# Mutating a nanobody against a plasmid stabilization protein

The starting design is a nanobody modelled with its CDR1 and CDR3 loops lying across the strands of its target, a plasmid stabilization protein from the Microgenomates group.

Target sequence, possibly a single domain: MYSLTYSPRAQKALRKLPKEYQSLILKKLAALRDNPKPRGYDKIAARMPPLYRIRIGDYRVFYFIDEQLKEVIVVDVKRRTTQTYRH

Starting nanobody: QVQLQESGGGLVQAGGSLRLSCAASGTIDDILEMGWYRQAPGKEREFVATISDGGSTNYADSVKGRFTISRDNAKNTVYLQMNSLKPEDTAVYYCAVGVKIVGSPTMRPLYWGQGTQVTVSS

Folding the sequences together gives this model.
Amino acid sequence: MYSLTYSPRAQKALRKLPKEYQSLILKKLAALRDNPKPRGYDKIAARMPPLYRIRIGDYRVFYFIDEQLKEVIVVDVKRRTTQTYRH
Amino acid sequence: QVQLQESGGGLVQAGGSLRLSCAASGTIDDILEMGWYRQAPGKEREFVATISDGGSTNYADSVKGRFTISRDNAKNTVYLQMNSLKPEDTAVYYCAVGVKIVGSPTMRPLYWGQGTQVTVSS
């Protein structure tokens, strides 16, 4: 079971969310303690250390995994933009 | 595929100065901090200095006023200017990349360079 920690940026972003989304996101983040690579996760492999991403509704959550310490470090929460990705 | 390359280590007499550099290859996200740690023979690796993407700095008490960390974001490079060097500053100096964590005064290191030797003779 992984421990879950937060950067100040992630904590600030979570506090700014509407209360309903805070509850949803916190529930999904708690699940990362059991499985830090849930269905639908992304690994941004061009980065070192590897940065992981999951989507929760209109939001994306970014985190690192320390496998030696069994720790998930949540580093940012961003609202999904309406910018179009062409293909 | 960030790689950290340290340089600038060497032998210097007490009271002298050295400037360490650490160039990062690859992308360093603005959520990451860069910093310097050191390890003397027979001792644990200890924090020296850290700098955020926005330029906020933090120093170990043992180096405050003597060491200055700086960052060139265009070059993805962090520097450590070491002045008034003492024999007790002798160590392998490591560049690190890490992330700030709630409740910690220093970053959580996630990736390390190979280290560069600094030797201060009396």

The binder's Ile31, Leu32, Val99 and Leu110 cover a hydrophobic patch formed by target Pro49, Phe64, Ile73 and Val75. Around it, salt bridges reach target Arg9, Arg47 and Glu71, while binder Val102 pairs its backbone with that of target Tyr6. All structures and binding effects here come from computation, not measurement.

Each candidate is built on the best design so far, called the reference, and compared with it.

## Leu110Lys

Can lysine replace binder Leu110, which rests on target Pro49 and Phe64? The mutation is expected to reduce affinity. No reliable pose emerges, but burying a charge against these nonpolar residues is probably costly.

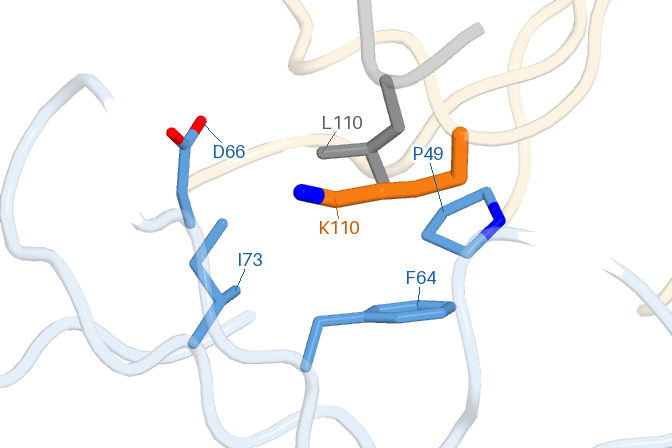
Leu110Lys near target Pro49 and Phe64, with the old side chain gray, the new one orange and target residues blue. Each close-up shows one of several predicted models, with close polar atoms joined by dashes; the text counts only contacts that most of the models share.

## Arg108Glu

Binder Arg108 forms a salt bridge with target Glu71, so what does reversing its charge do? This candidate comes out far behind in the prediction. Its placement is uncertain, though repulsion between the glutamates is a likely cause.

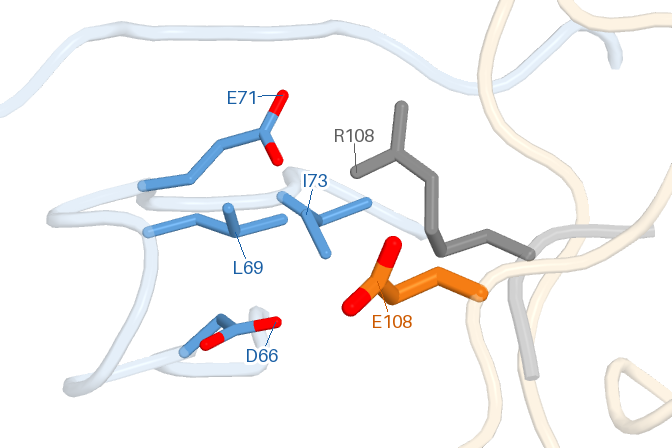
Arg108Glu with target Asp66, Leu69, Glu71 and Ile73.

## Asp29Asn

Does binder Asp29, which leans on target Arg47 and pairs with its charge, need to be acidic? Predicted affinity is essentially unchanged with asparagine, and the reference stays.

Asn29 touches target Phe64 and forms a backbone hydrogen bond with Met48. Binder Asp30 takes over the Arg47 bridge, while Leu110 leaves target Pro49, so gains and losses may cancel.

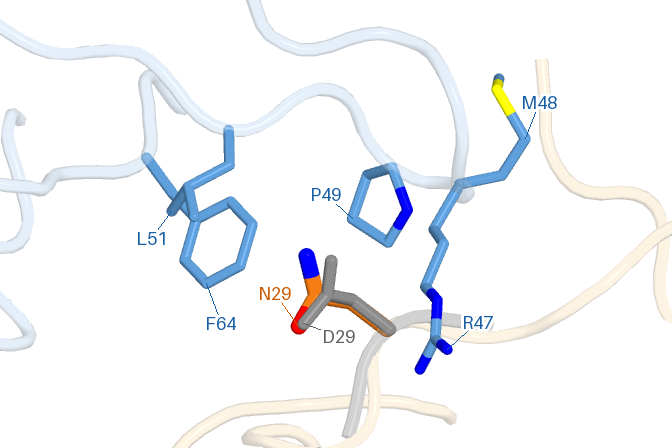
Asp29Asn near target Arg47, Met48 and Phe64, with the old binder laid onto the new pose.

## Asp30Asn + Val99Leu

Binder Asp30 bridges to target Arg9, and Val99 sits on target Ile73 and Val75. What if the first loses its charge and the second grows? The pair is expected to reduce affinity and yields no dependable pose. Either a lost bridge or crowding could be responsible.

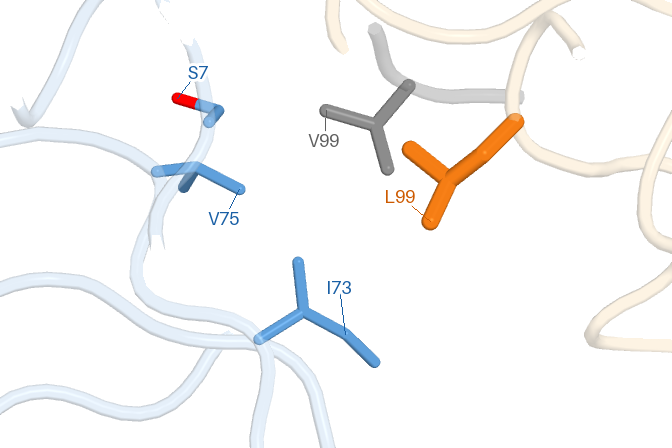
Val99Leu with target Ser7, Ile73 and Val75.

## Ile31Asp + Ser104Gly

Binder Ile31 lies against target Arg9, Phe64 and Val75, whereas Ser104 has no consistent partner. How do aspartate and glycine fare in their places? The prediction puts them far behind, without a trustworthy pose. A charge on the hydrophobic patch is the likelier problem, although glycine may also loosen CDR3.

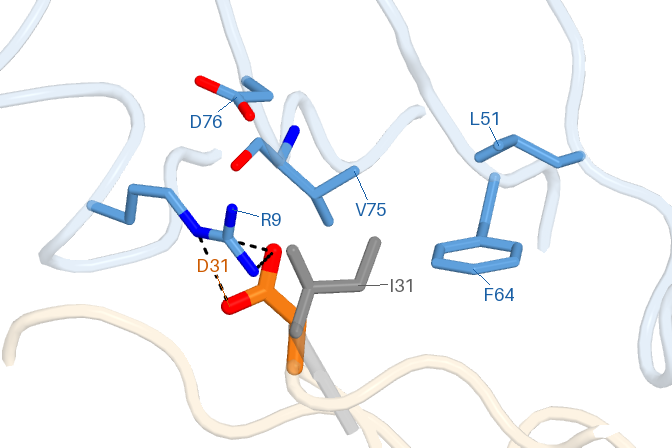
Ile31Asp with target Arg9, Phe64, Val75 and Asp76.

## Ile31Gly + Lys100Arg

What if that same Ile31 loses its side chain, while binder Lys100, which touches target Pro8, becomes arginine? Affinity is expected to fall. Arg100 keeps the proline contact, but Gly31 only grazes target Arg9, suggesting that lost packing is the cost.

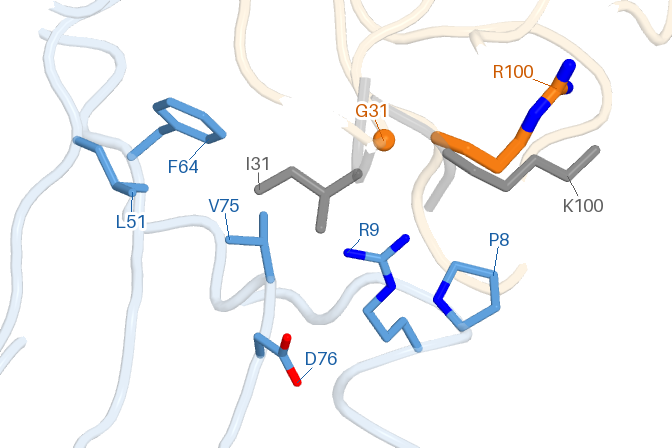
Ile31Gly + Lys100Arg with target Pro8, Arg9, Phe64 and Val75.

## Asp29Asn + Leu110Trp

Binder Asp29 pairs with target Arg47, and Leu110 covers target Pro49 and Phe64. What do asparagine and tryptophan do together? They are expected to enhance affinity, and both carry forward in the new reference.

Trp110 keeps leucine's partners and also reaches target Ile73. Asn29 touches target Arg47 and Phe64 and hydrogen-bonds to the backbone of Met48 and Pro49, while binder Thr27 settles against Arg47. Since Asp29Asn alone is neutral, the broad tryptophan ring probably makes the difference, perhaps in concert with the asparagine.

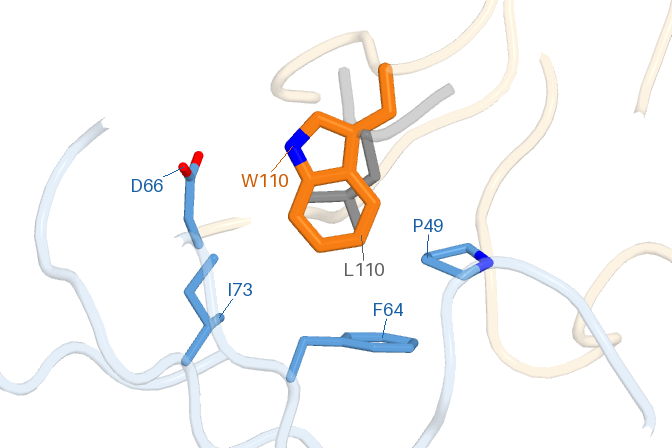
Leu110Trp with target Pro49, Phe64, Asp66 and Ile73.

## Thr27Arg + Arg108Asn

Binder Thr27 now touches target Arg47 and bonds to the Met48 backbone, while Arg108 still pairs with target Glu71. What follows from changing both? The candidate lands far behind in the prediction, with no settled pose. Asparagine cannot form the salt bridge, and the new arginine may repel target Arg47.

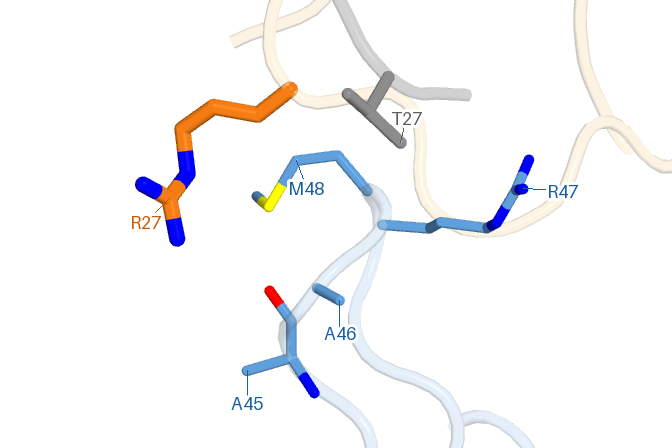
Thr27Arg near target Arg47 and Met48, with the variant laid onto the earlier design's pose.

## Asn29Asp + Gly54Ser

Binder Asn29 holds the target backbone at Met48 and Pro49, while Gly54 in CDR2 has no regular contact. What if aspartate returns, alongside a serine at 54? This is expected to reduce affinity.

Asp29 regains the bridge to target Arg47 but gives up the backbone bonds and its contact with Phe64. Ser54 finds no partner, so the exchange at 29 is the more plausible cause.

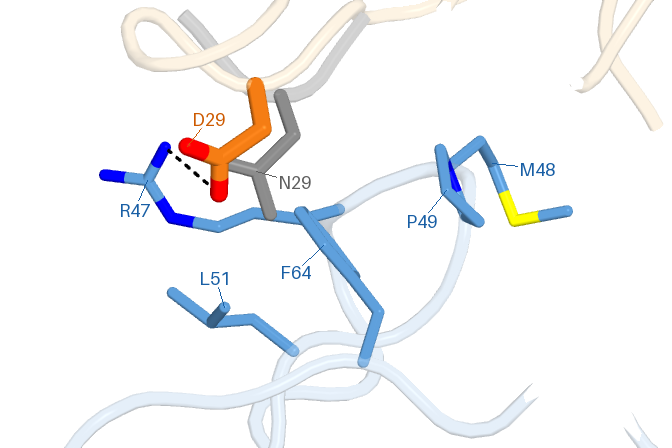
Asn29Asp with target Arg47, Met48, Pro49 and Phe64.

## Val99Met

How does a longer side chain suit binder position 99, where valine now touches target Ile73? Methionine comes out behind in the prediction. It extends to target Phe64 and Val75, while binder Val102 slips off target Ser7. These contacts do not clearly explain the result.

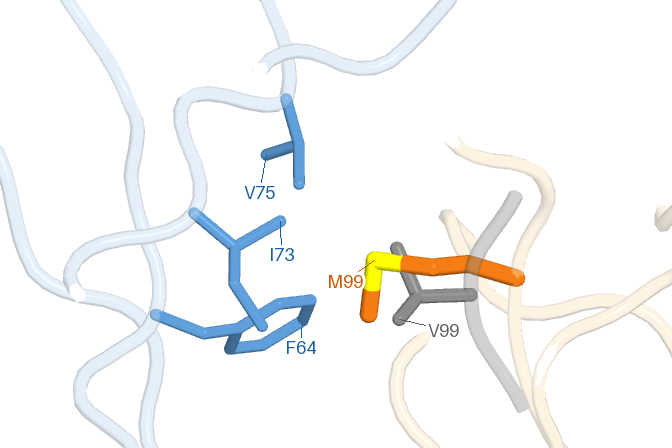
Val99Met with target Phe64, Ile73 and Val75.

## Tyr111Leu

Can leucine stand in for binder Tyr111, which lies against target Pro49? The swap is expected to reduce affinity. Leu111 makes no lasting contact, suggesting that a flat aromatic ring meets the proline better than a branched chain does.

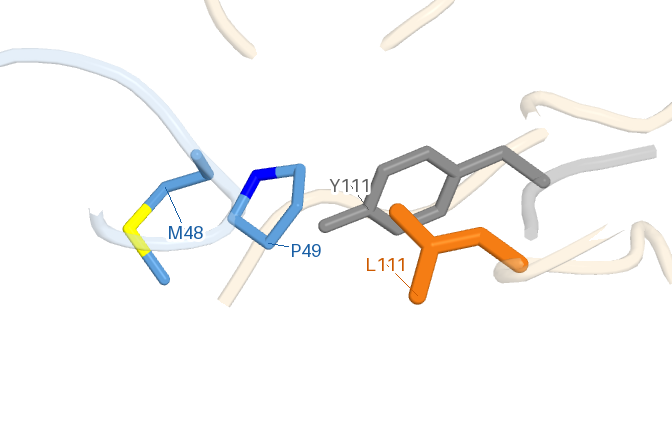
Tyr111Leu with target Met48 and Pro49.

## Ile31Tyr

What happens when binder Ile31, currently on target Phe64 and Val75, becomes tyrosine? It comes out far ahead in the prediction, and this candidate becomes the reference.

Tyr31 retains those partners, adds target Arg9, Leu51 and Asp76, and hydrogen-bonds to Asp76. A ring with a polar tip seems well suited to a hydrophobic site with a charged rim, outweighing binder Asn29's lost contact with target Arg47.

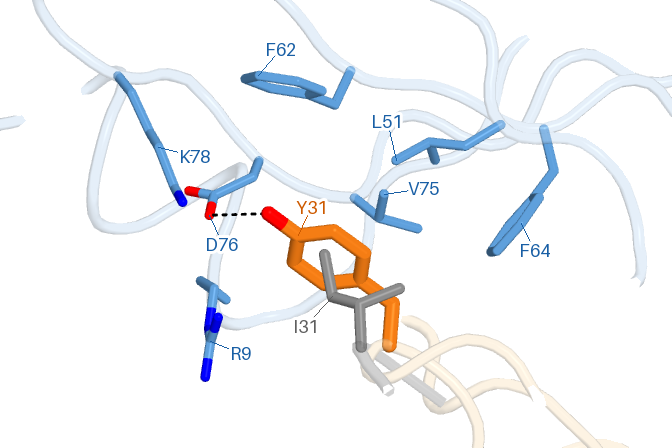
Ile31Tyr with target Arg9, Leu51, Phe64, Val75 and Asp76.

## Asn29Ser + Tyr111Asn

Binder Asn29 engages target Met48 and Phe64, and Tyr111 covers target Pro49. How do smaller polar residues compare? They trail the reference in the prediction.

Ser29 adds hydrogen bonds to the target backbone, but Asn111 loses the proline. Binder Val2 and Tyr31 also leave target Met48 and Phe64, respectively. The lost packing may outweigh the new bonds.

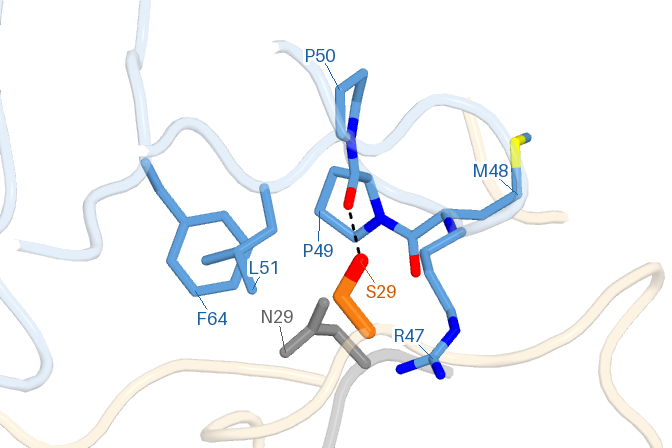
Asn29Ser with target Met48, Pro49 and Phe64.

## Tyr31Phe + Tyr111Trp

Are other aromatics interchangeable with binder Tyr31, bonded to target Asp76, and Tyr111, resting on target Pro49? This combination is expected to reduce affinity.

Phe31 keeps the packing but lacks the hydrogen bond, while Trp111 touches target Met48 as well as Pro49. The missing hydroxyl is a reasonable suspect, though tryptophan's bulk could contribute.

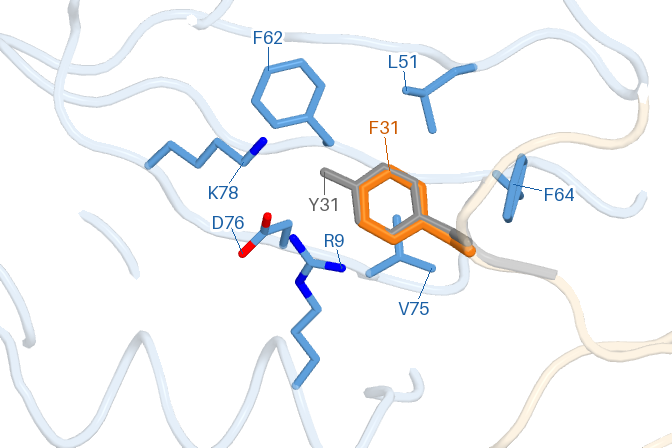
Tyr31Phe with target Arg9, Leu51, Phe64 and Asp76.

## Tyr31Ser

Binder Tyr31 spans the target site from Phe64 to Arg9 and Asp76. Can serine, which also carries a hydroxyl, take its place? Predicted affinity drops. Ser31 touches only target Phe64 and Val75, apparently too short to fill the site or reach Asp76.

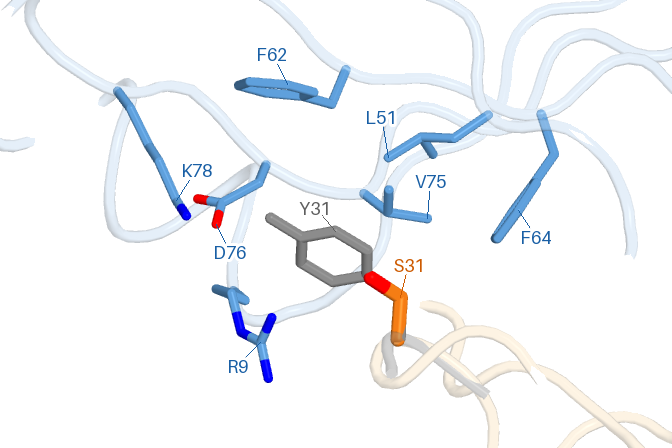
Tyr31Ser with target Phe64, Val75 and Asp76.

## Tyr111Phe

What does removing the hydroxyl do to binder Tyr111, on target Pro49? The mutation is expected to enhance affinity and joins the reference. Phe111 touches the same proline, so the contacts leave the gain unexplained. A less polar ring may simply suit this spot.

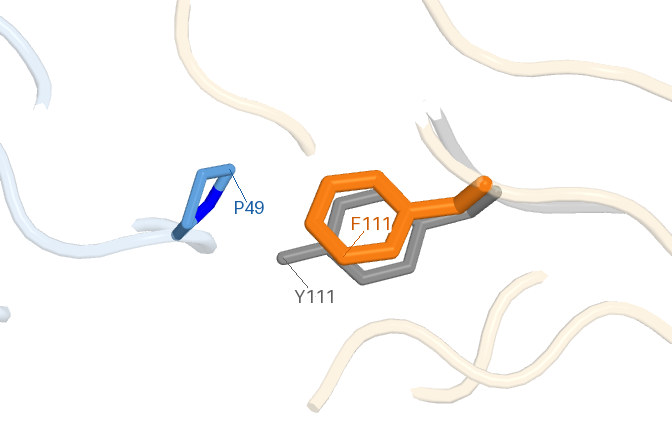
Tyr111Phe with target Pro49.

## Tyr31Thr + Arg108Tyr

Binder Tyr31 fills the site beside target Asp76, and Arg108 pairs with target Glu71. What do threonine and tyrosine offer instead? They come out far behind in the prediction.

Thr31 merely brushes target Phe64. Tyr108 trades the salt bridge for contact with target Asp66, Glu71 and Ile73, including a hydrogen bond to Asp66. Binder Trp110 loses its own bond to that aspartate, and Ile101 leaves target Thr5. Both mutations may contribute.

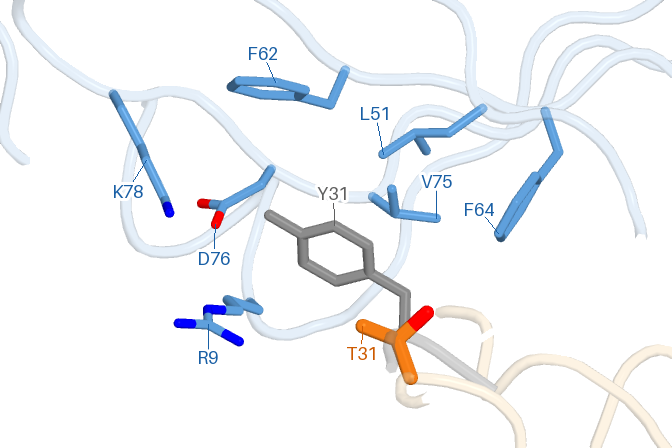
Tyr31Thr with target Arg9, Phe64, Val75 and Asp76.

## Asn29Phe

Binder Asn29 touches target Phe64 and shares a backbone bond with Met48. How does an aromatic ring do here? It is expected to reduce affinity sharply.

Phe29 has no stable contact, although binder Asp30 gains a backbone hydrogen bond with target Arg47 and binder Asp53 bridges to target Arg9. The ring probably does not fit, forcing CDR1 to shift.

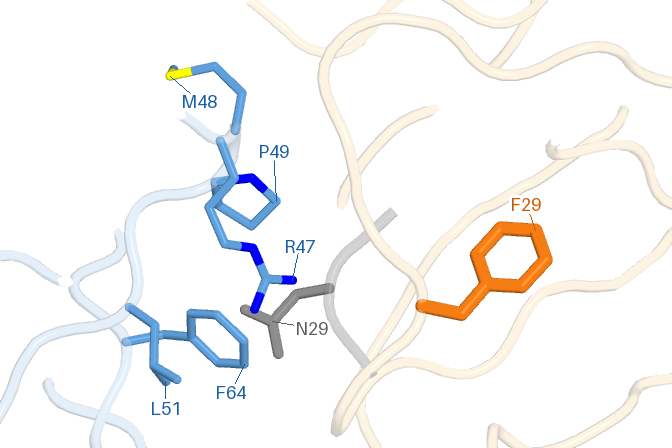
Asn29Phe with target Arg47, Met48 and Phe64.

## Asp29Asn + Ile31Tyr + Leu110Trp + Tyr111Phe

The best design overall carries these four mutations. It comes out far ahead of the start in the prediction, with a confidently modelled interface.

Final sequence: QVQLQESGGGLVQAGGSLRLSCAASGTINDYLEMGWYRQAPGKEREFVATISDGGSTNYADSVKGRFTISRDNAKNTVYLQMNSLKPEDTAVYYCAVGVKIVGSPTMRPWFWGQGTQVTVSS

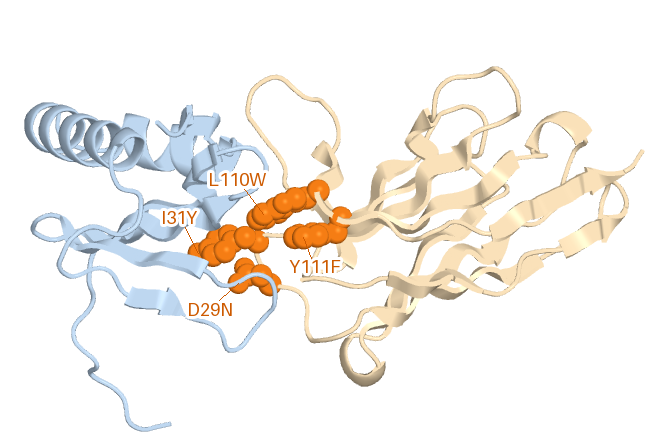
The final complex, with the target pale blue, the binder pale orange and the side chains that differ from the start as orange spheres.

## What this target wants

The predictions favor aromatic side chains at particular spots on the hydrophobic patch. Binder position 31 prefers tyrosine, which covers target Leu51, Phe64 and Val75 and bonds to Asp76. Tryptophan at 110 spans target Pro49, Phe64 and Ile73 and bonds to Asp66, while phenylalanine at 111 rests on target Pro49.

Around these, they favor a compact, neutral asparagine at 29 beside the target's Met48 loop, a small valine at 99, and arginine at 108 opposite target Glu71. Binder Val102's backbone pairing with target Tyr6 persists, though no candidate mutates it.

The changes to avoid, going by the predictions, are a charge on the hydrophobic patch, a small residue at 31, extra bulk at 29 or 99, and loss of either the ring at 111 or the positive charge at 108.